The starting design is a 91-residue minibinder that lays its second and third helices against a DUF4253 domain-containing protein from Nocardia. All structures here are computed, and every change in binding reflects a prediction of the interface rather than a measurement.

Target sequence: MNTVYRTWDWPADAARLAERLVADLPALELDFIPISLERLEAELLRRFSDPAQLTAPEARTWYEGASAYFGEVMVRGWGKWGWSTEWDDTDPPEVMPPEETDLEPLSPWEAVLRAVSSRTGDELITVWCRWDDAMMDWVAESVEDADWEPYQDAD

Starting binder: DEEEEEEEEKEERKEIVEDMKEIVDILEERLAERAARNEDVNAFSYKWVLRIIDVVKKIIAKIEENGVYSEKFIEILIQLLRQAFRILDSL

Predicted starting complex, target first:
């Protein structure tokens, strides 16, 4: 059950793993647009009835690809790849939220497992929407609160 | 020198604002064309682009109102517009 993430040149390899999944699943039309997360999640639910199947060795390529794809969708939005610490190579990489928000770091691996376990069909896109909502709310509030810095032209 | 720099910055902001307004007009035009031709357009993507347009317009209005310029909000504007066009081009 222990995945050694140090063999991933992460975050440099995340996009390559995501693109491989895209190429392997042309019928899903995975285009890194957030709505594609509904198509990815539907396929996850079709292939896996519980999270143990996803973490099994024979599903590793699928698990890593789906997690990387979801992470890349988040990074193309407001997220950034990061590591929580410089230590254990068994810790999965995370997507860090914008500093402006109070969101918690996201583990795409945990989210994909949760999507399979909860079987709601909208776990992944709901995460994306929550992050986008938080950032849009911050922008709207900051625009109104005069957080602008008129260094030289307020006069 | 300070007066000249202030005038150059003011003209740059004005050009940026006008460019952004033109880009928003293009975005709205494409969104309207998409909506008119295809009743099956994904409601999530359509509503997402509408929300982006609303936020971008608010930022532009604030820049016009105050005459101030924030590099952070310009970066946010660029990211939002890029996302909106990517969605429209994919649909």
């Amino acid at each position: 059950m222990n995945t050694v993430y140090r063999t991933w040149d992460w975050p440099a390899d995340a996009a390559r793993l995501a693109e491989r999944l895209v190429a392997d699943l042309p019928a899903l039309e995975l285009d890194f647009i957030p709505i594609s997360l509904e198509r990815l999640e539907a396929e996850l639910l079709r292939r896996f009835s519980d999270p143990a199947q996803l973490t099994a060795p024979e599903a590793r390529t699928w698990y890593e690809g789906a997690s990387a794809y979801f992470g890349e969708v988040m990074v193309r939005g407001w997220g950034k790849w990061g590591w929580s610490t410089e230590w254990d190579d068994t810790d999965p990489p995370e997507v860090m939220p914008p500093e402006e928000t109070d969101l918690e770091p996201l583990s795409p691996w945990e989210a994909v497992l949760r999507a399979v376990s909860s079987r709601t069909g909208d776990e992944l896109i709901t995460v994306w929407c929550r992050w986008d909502d938080a950032m849009m709310d911050w922008v709207a509030e900051s625009v109104e609160d005069a957080d602008w810095e008129p260094y030289q032209d307020a006069d | 020198d300070e007066e000249e720099e202030e005038e150059e910055e003011k003209e740059e902001r004005k050009e940026i604002v006008e460019d952004m307004k033109e880009i928003v007009d293009i975005l709205e035009e494409r969104l309207a064309e998409r909506a008119a031709r295809n009743e099956d357009v994904n409601a999530f993507s359509y509503k997402w682009v509408l929300r982006i347009i609303d936020v971008v317009k608010k930022i532009i209005a604030k820049i016009e109102e105050n005459g101030v310029y924030s590099e952070k909000f310009i970066e946010i504007l660029i990211q939002l517009l890029r996302q909106a066009f990517r969605i429209l081009d994919s649909l």

At one end of the interface, binder F44 and W48 rest on a patch around the target's P34 and W128. In the middle, binder R51 pairs with the target's D132 and D133, while V55, I59, I76 and L80 cover the target's M136 and V139. At the other end, binder K62, I63, V68 and F73 gather around the target's W148. Each variant is built on the best design so far, and every swap is in the binder.

We begin with R51M, K62R and K72A. Besides its salt bridges, R51 touches the target's M136. K62 lies on the target's V143 and W148, and K72 pairs with the target's E100 and leans on W138. Following these swaps, predicted binding is greatly reduced. No reliable pose emerges, so there are no new contacts to read. Removing two positive charges that face acidic residues is a plausible cause, though the three swaps cannot be separated.

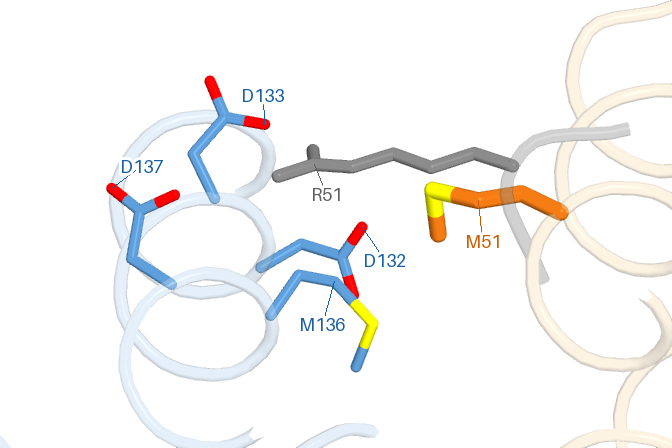
R51M beside the target's D132, D133, M136 and D137, with the old side chain gray, the new one orange and target residues blue. These views use one predicted model apiece and draw its polar contacts as dashes; the description keeps to bonds found in a majority of the models.

Next come E3T in helix 1 and N66H at the end of helix 2, where neither original residue keeps a contact with the target. The predicted effect is favorable for binding. T3 still has no steady partner, but H66 settles against the target's W148. A flat imidazole suits the surface of a tryptophan, making H66 the likelier contributor, although it is not tested alone. Both swaps are carried forward.

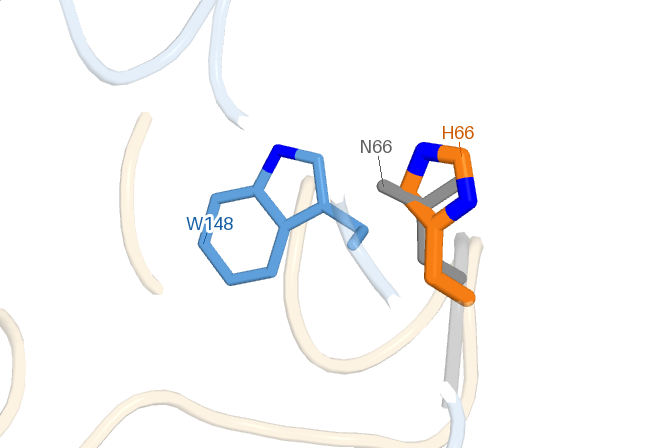
N66H with the target's W148.

Now take Q79H in helix 3. The glutamine hydrogen-bonds to the backbone of the target's R76 and G77 and rests on W78. Against the best design so far, this variant is predicted to bind tighter. H79 keeps the bond to G77 and lies against both G77 and W78, while binder Q83 picks up the backbone of the target's R76. Histidine probably helps by combining a hydrogen-bonding group with a compact ring. Q79H is kept.

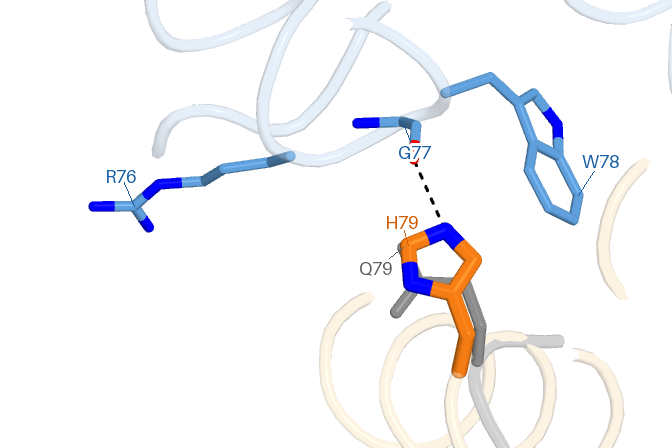
Q79H with the target's R76, G77 and W78.

Consider S45H, I52L and S70E together. In helix 2, S45 grazes the target's I33 and I35, and I52 grazes its M136. The loop residue S70 touches the target's W148. It would seem that these swaps leave predicted affinity much lower. H45 and L52 gain firmer contacts with the target's I35 and M136 respectively, but E70 has no steady partner, and binder K62 loses a salt bridge to the target's E144. An extra negative charge near this acidic target may be costly, but no single swap can be blamed.

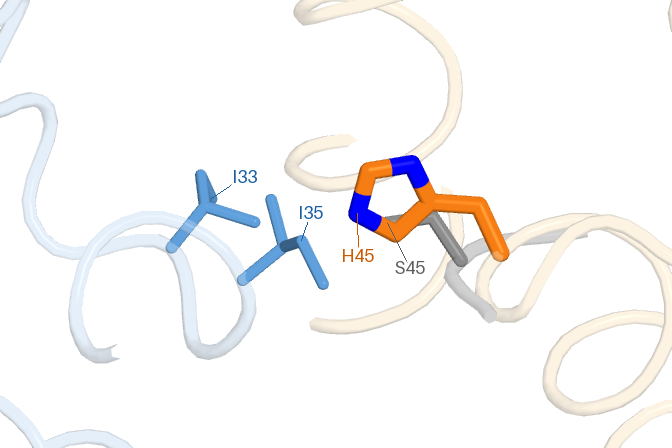
S45H with the target's I33 and I35.

I76E replaces a helix 3 isoleucine that sits on the target's V139. Following this swap, modelled binding is sharply reduced. The glutamate only brushes the target's W78, W138 and V139, and the salt bridges from binder K72 to target E100 and from binder R51 to target D137 disappear. A carboxylate among nonpolar groups gives up water without finding a partner, which likely explains the loss.

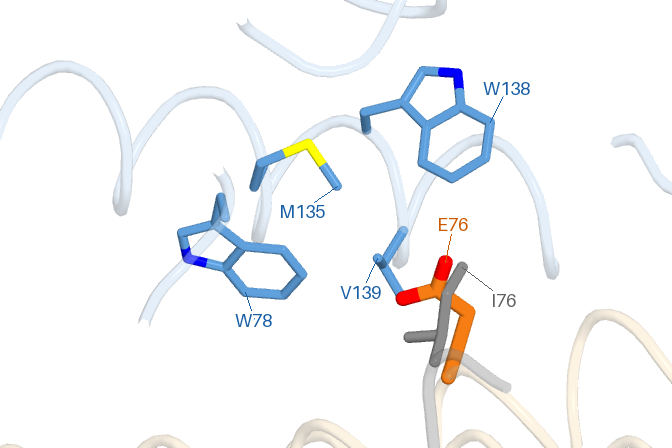
I76E among the target's W78, M135, W138 and V139.

Another variant combines F44V, S70W and H79N. F44 spreads across the target's P34, I35, I125, W128 and C129, S70 touches its W148, and H79 engages its G77 and W78. The predicted effect is neutral for binding, and the swaps are not adopted. Neither V44 nor W70 holds a steady contact, while N79 preserves the bond to target G77 and the contact with W78. Binder I76 gains the target's M135 and W138, which might compensate, but the contacts do not really explain why losing so much of the phenylalanine's surface is tolerated.

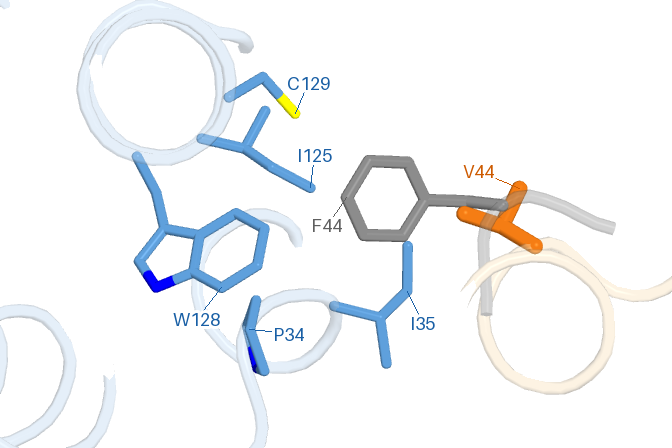
F44V with the target's P34, I35, I125, W128 and C129.

We turn to W48F and I63F, both in helix 2. W48 lies on the target's P34 and W128 and hydrogen-bonds to D132, while I63 touches the target's W148. This variant and the best design so far are predicted to bind about the same, so neither swap is kept. F48 retains only the target's W128, and F63 stays on its W148. The tryptophan's hydrogen bond appears dispensable, unless a gain at position 63 masks its loss.

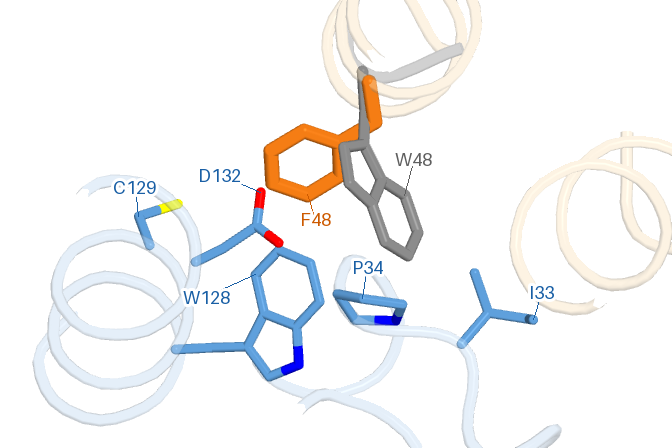
W48F with the target's I33, P34, W128, C129 and D132.

Now combine V68Y, K72M and H79Y. The loop residue V68 touches the target's W148, E149 and P150, K72 meets its E100 and W138, and H79 meets its G77 and W78. Predicted affinity comes out far lower. Y68 shifts to the target's Y151, M72 loses the salt bridge and only skims W138, and Y79 keeps W78 without the backbone bond. Any of these could matter. Notice that both variants lacking K72 fare badly, which suggests, without isolating it, that the charge is useful.

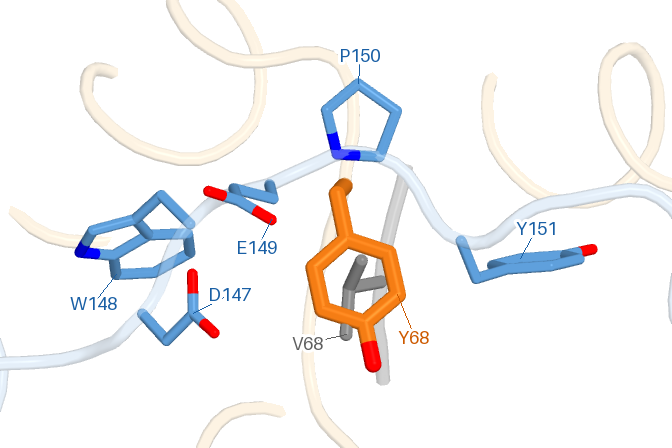
V68Y beside the target's W148, E149, P150 and Y151.

I59Y enlarges a helix 2 residue that at this stage only lightly touches the target's V139 and V143. Following the swap, computed binding is strongly reduced. The tyrosine reaches the target's V143 and W148, but binder K62 loses the target's E144, and binder W48 loses its P34. The ring may be too bulky for this spot, gaining its own contacts by displacing others.

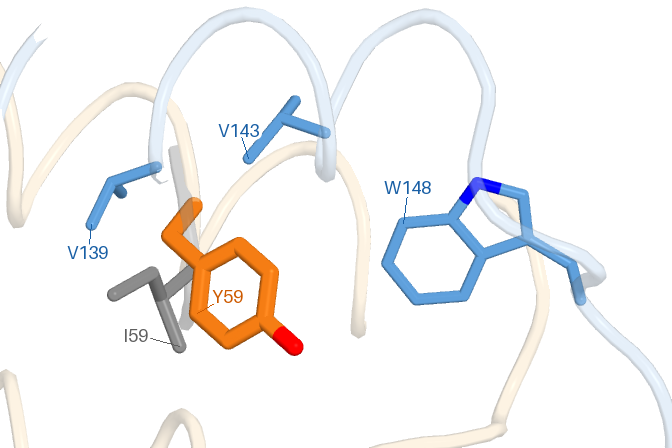
I59Y with the target's V139, V143 and W148.

Next are G67Y and R86E. The loop glycine is just within reach of the target's P150 and Y151. R86, in helix 3, rests on the target's I33, close to the like charge of target R76. The predicted effect is unfavorable for binding. Y67 makes only glancing contact with the target's Y151, E86 stays on its I33, and binder Q83 loses its backbone bond to target R76. Any relief from repulsion is apparently not enough, perhaps because the loop needs glycine's flexibility.

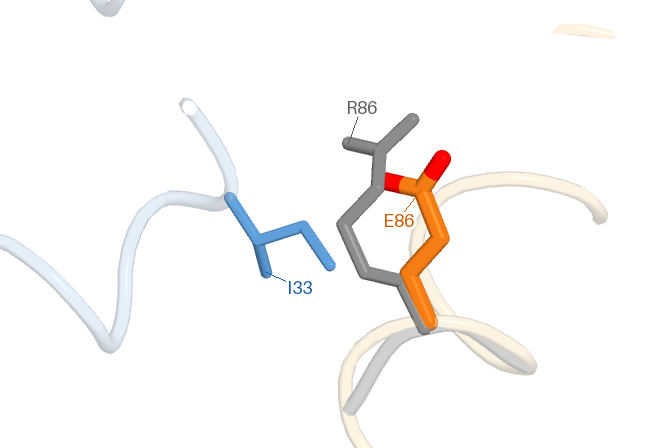
R86E beside the target's I33, with the old binder laid onto the new pose.

E6N changes a helix 1 residue with no lasting target contact, and I76M accompanies it, replacing the isoleucine on the target's V139. Set against the best design so far, the variant is predicted to bind much more weakly. N6 remains unengaged, while M76 spreads over the target's W78, M135, W138 and V139, and binder H79 no longer rests against target G77. The broader contacts do not account for the loss. Taken with I76E, the result hints that this site prefers a compact, branched, nonpolar side chain.

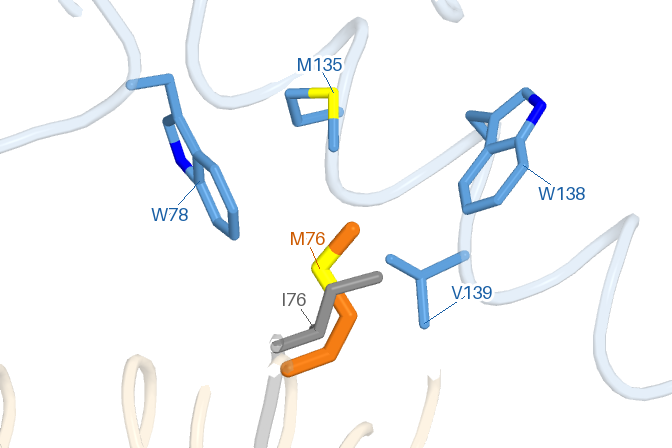
I76M among the target's W78, M135, W138 and V139.

Take E2P, W48H and V55M together. E2 has no steady target contact, W48 meets the target's P34, W128 and D132, and V55, in helix 2, covers its M136 and V139. It would seem that these swaps leave predicted affinity higher. P2 stays off the interface, H48 keeps only the target's W128, and M55 extends to its A140 while holding M136 and V139. Methionine may fill this nonpolar stretch better, though the credit belongs to the set. All three are carried forward.

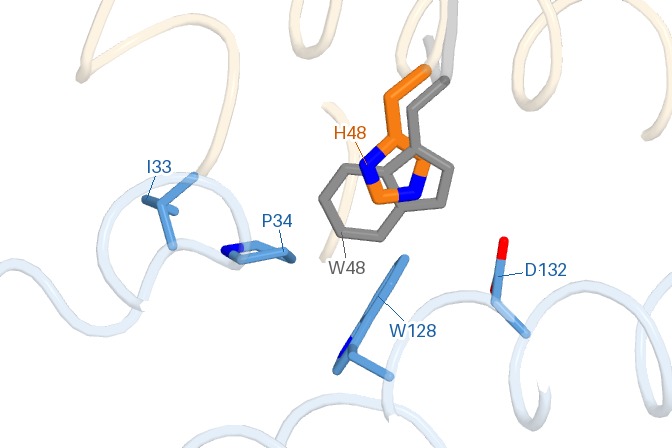
W48H with the target's I33, P34, W128 and D132.

D1G and E6G remove two acidic side chains near the binder's N terminus, neither in steady contact with the target. Following these swaps, predicted binding is essentially unaltered, and they are not retained. The glycines make no steady contacts either, as their distance from the interface would suggest. This tolerance at position 6 makes I76M the likelier cause of the earlier loss with E6N.

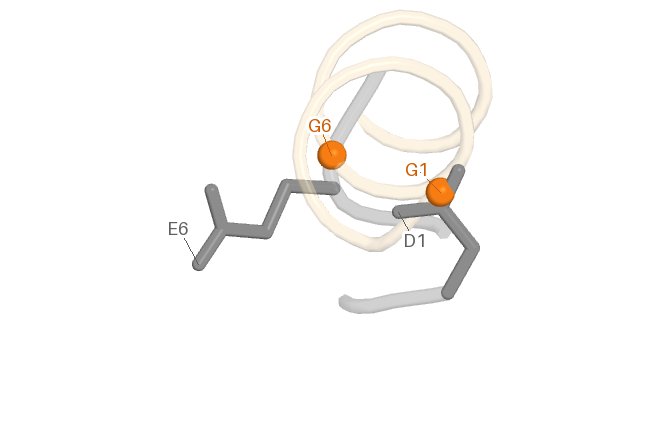
D1G and E6G, with no target residue close enough to be drawn.

F73M and L80R both alter helix 3. F73 spans the target's S142, V143, A146 and W148, while L80 lies on its W78 and M136. The predicted effect is strongly unfavorable for binding. M73 keeps only the target's S142, R80 keeps only its W78, and binder M55 slips off target A140. Losing a broad ring and putting a charge into a nonpolar patch could each weaken the center of the interface.

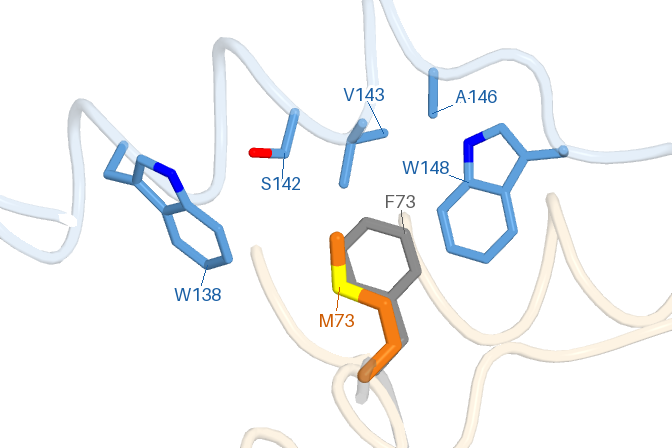
F73M with the target's W138, S142, V143, A146 and W148.

I52F puts a ring in place of the helix 2 isoleucine that grazes the target's M136. The variant and the best design so far are predicted to bind about equally, so I52 stays. F52 lies against the target's D132 and M136. There seems to be room for it, but covering a charged aspartate with a nonpolar ring may offer little benefit.

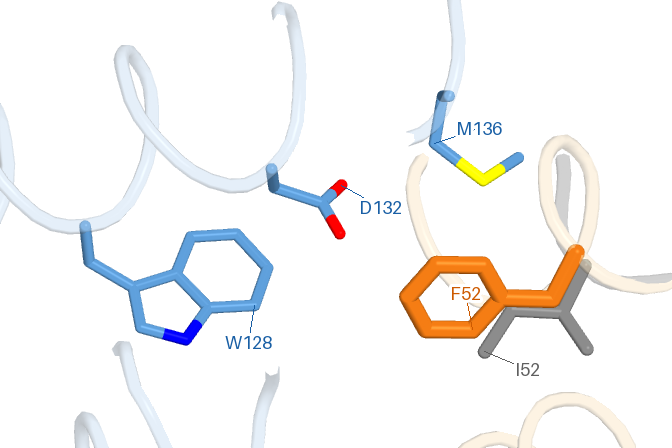
I52F with the target's W128, D132 and M136.

The best design overall carries E2P, E3T, W48H, V55M, N66H and Q79H. It has a confidently modelled interface and is predicted to bind far better than the start.

Final binder: DPTEEEEEEKEERKEIVEDMKEIVDILEERLAERAARNEDVNAFSYKHVLRIIDMVKKIIAKIEEHGVYSEKFIEILIHLLRQAFRILDSL

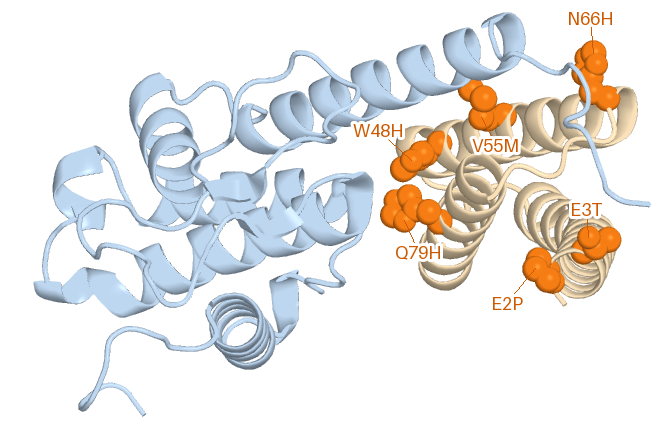
The whole final complex, with the target pale blue, the binder pale orange and side chains that differ from the start as orange spheres.

What does this target want? The predictions favor a nonpolar center over its W78, M136, V139 and V143, supplied by binder M55, I59, I76, L80 and the ring of F73. Around the target's W148, they favor keeping binder K62, I63 and V68 and adding H66. Positive charges at binder 51 and 72 suit the target's D132, D133 and E100. At binder 79 they favor a side chain that can hydrogen-bond to the target's G77 backbone, with histidine preferred over glutamine. Binder 44, 48 and 52 appear more forgiving.

The predictions argue against a negative charge at binder 76 and a bulky ring at 59. With less certainty, because other swaps came along, they also disfavor methionine at 73 or 76, arginine at 80, tyrosine at 67, 68 or 79, and removing the charges at 51 and 72. Throughout, a side chain that touches more of the target does not necessarily improve predicted binding.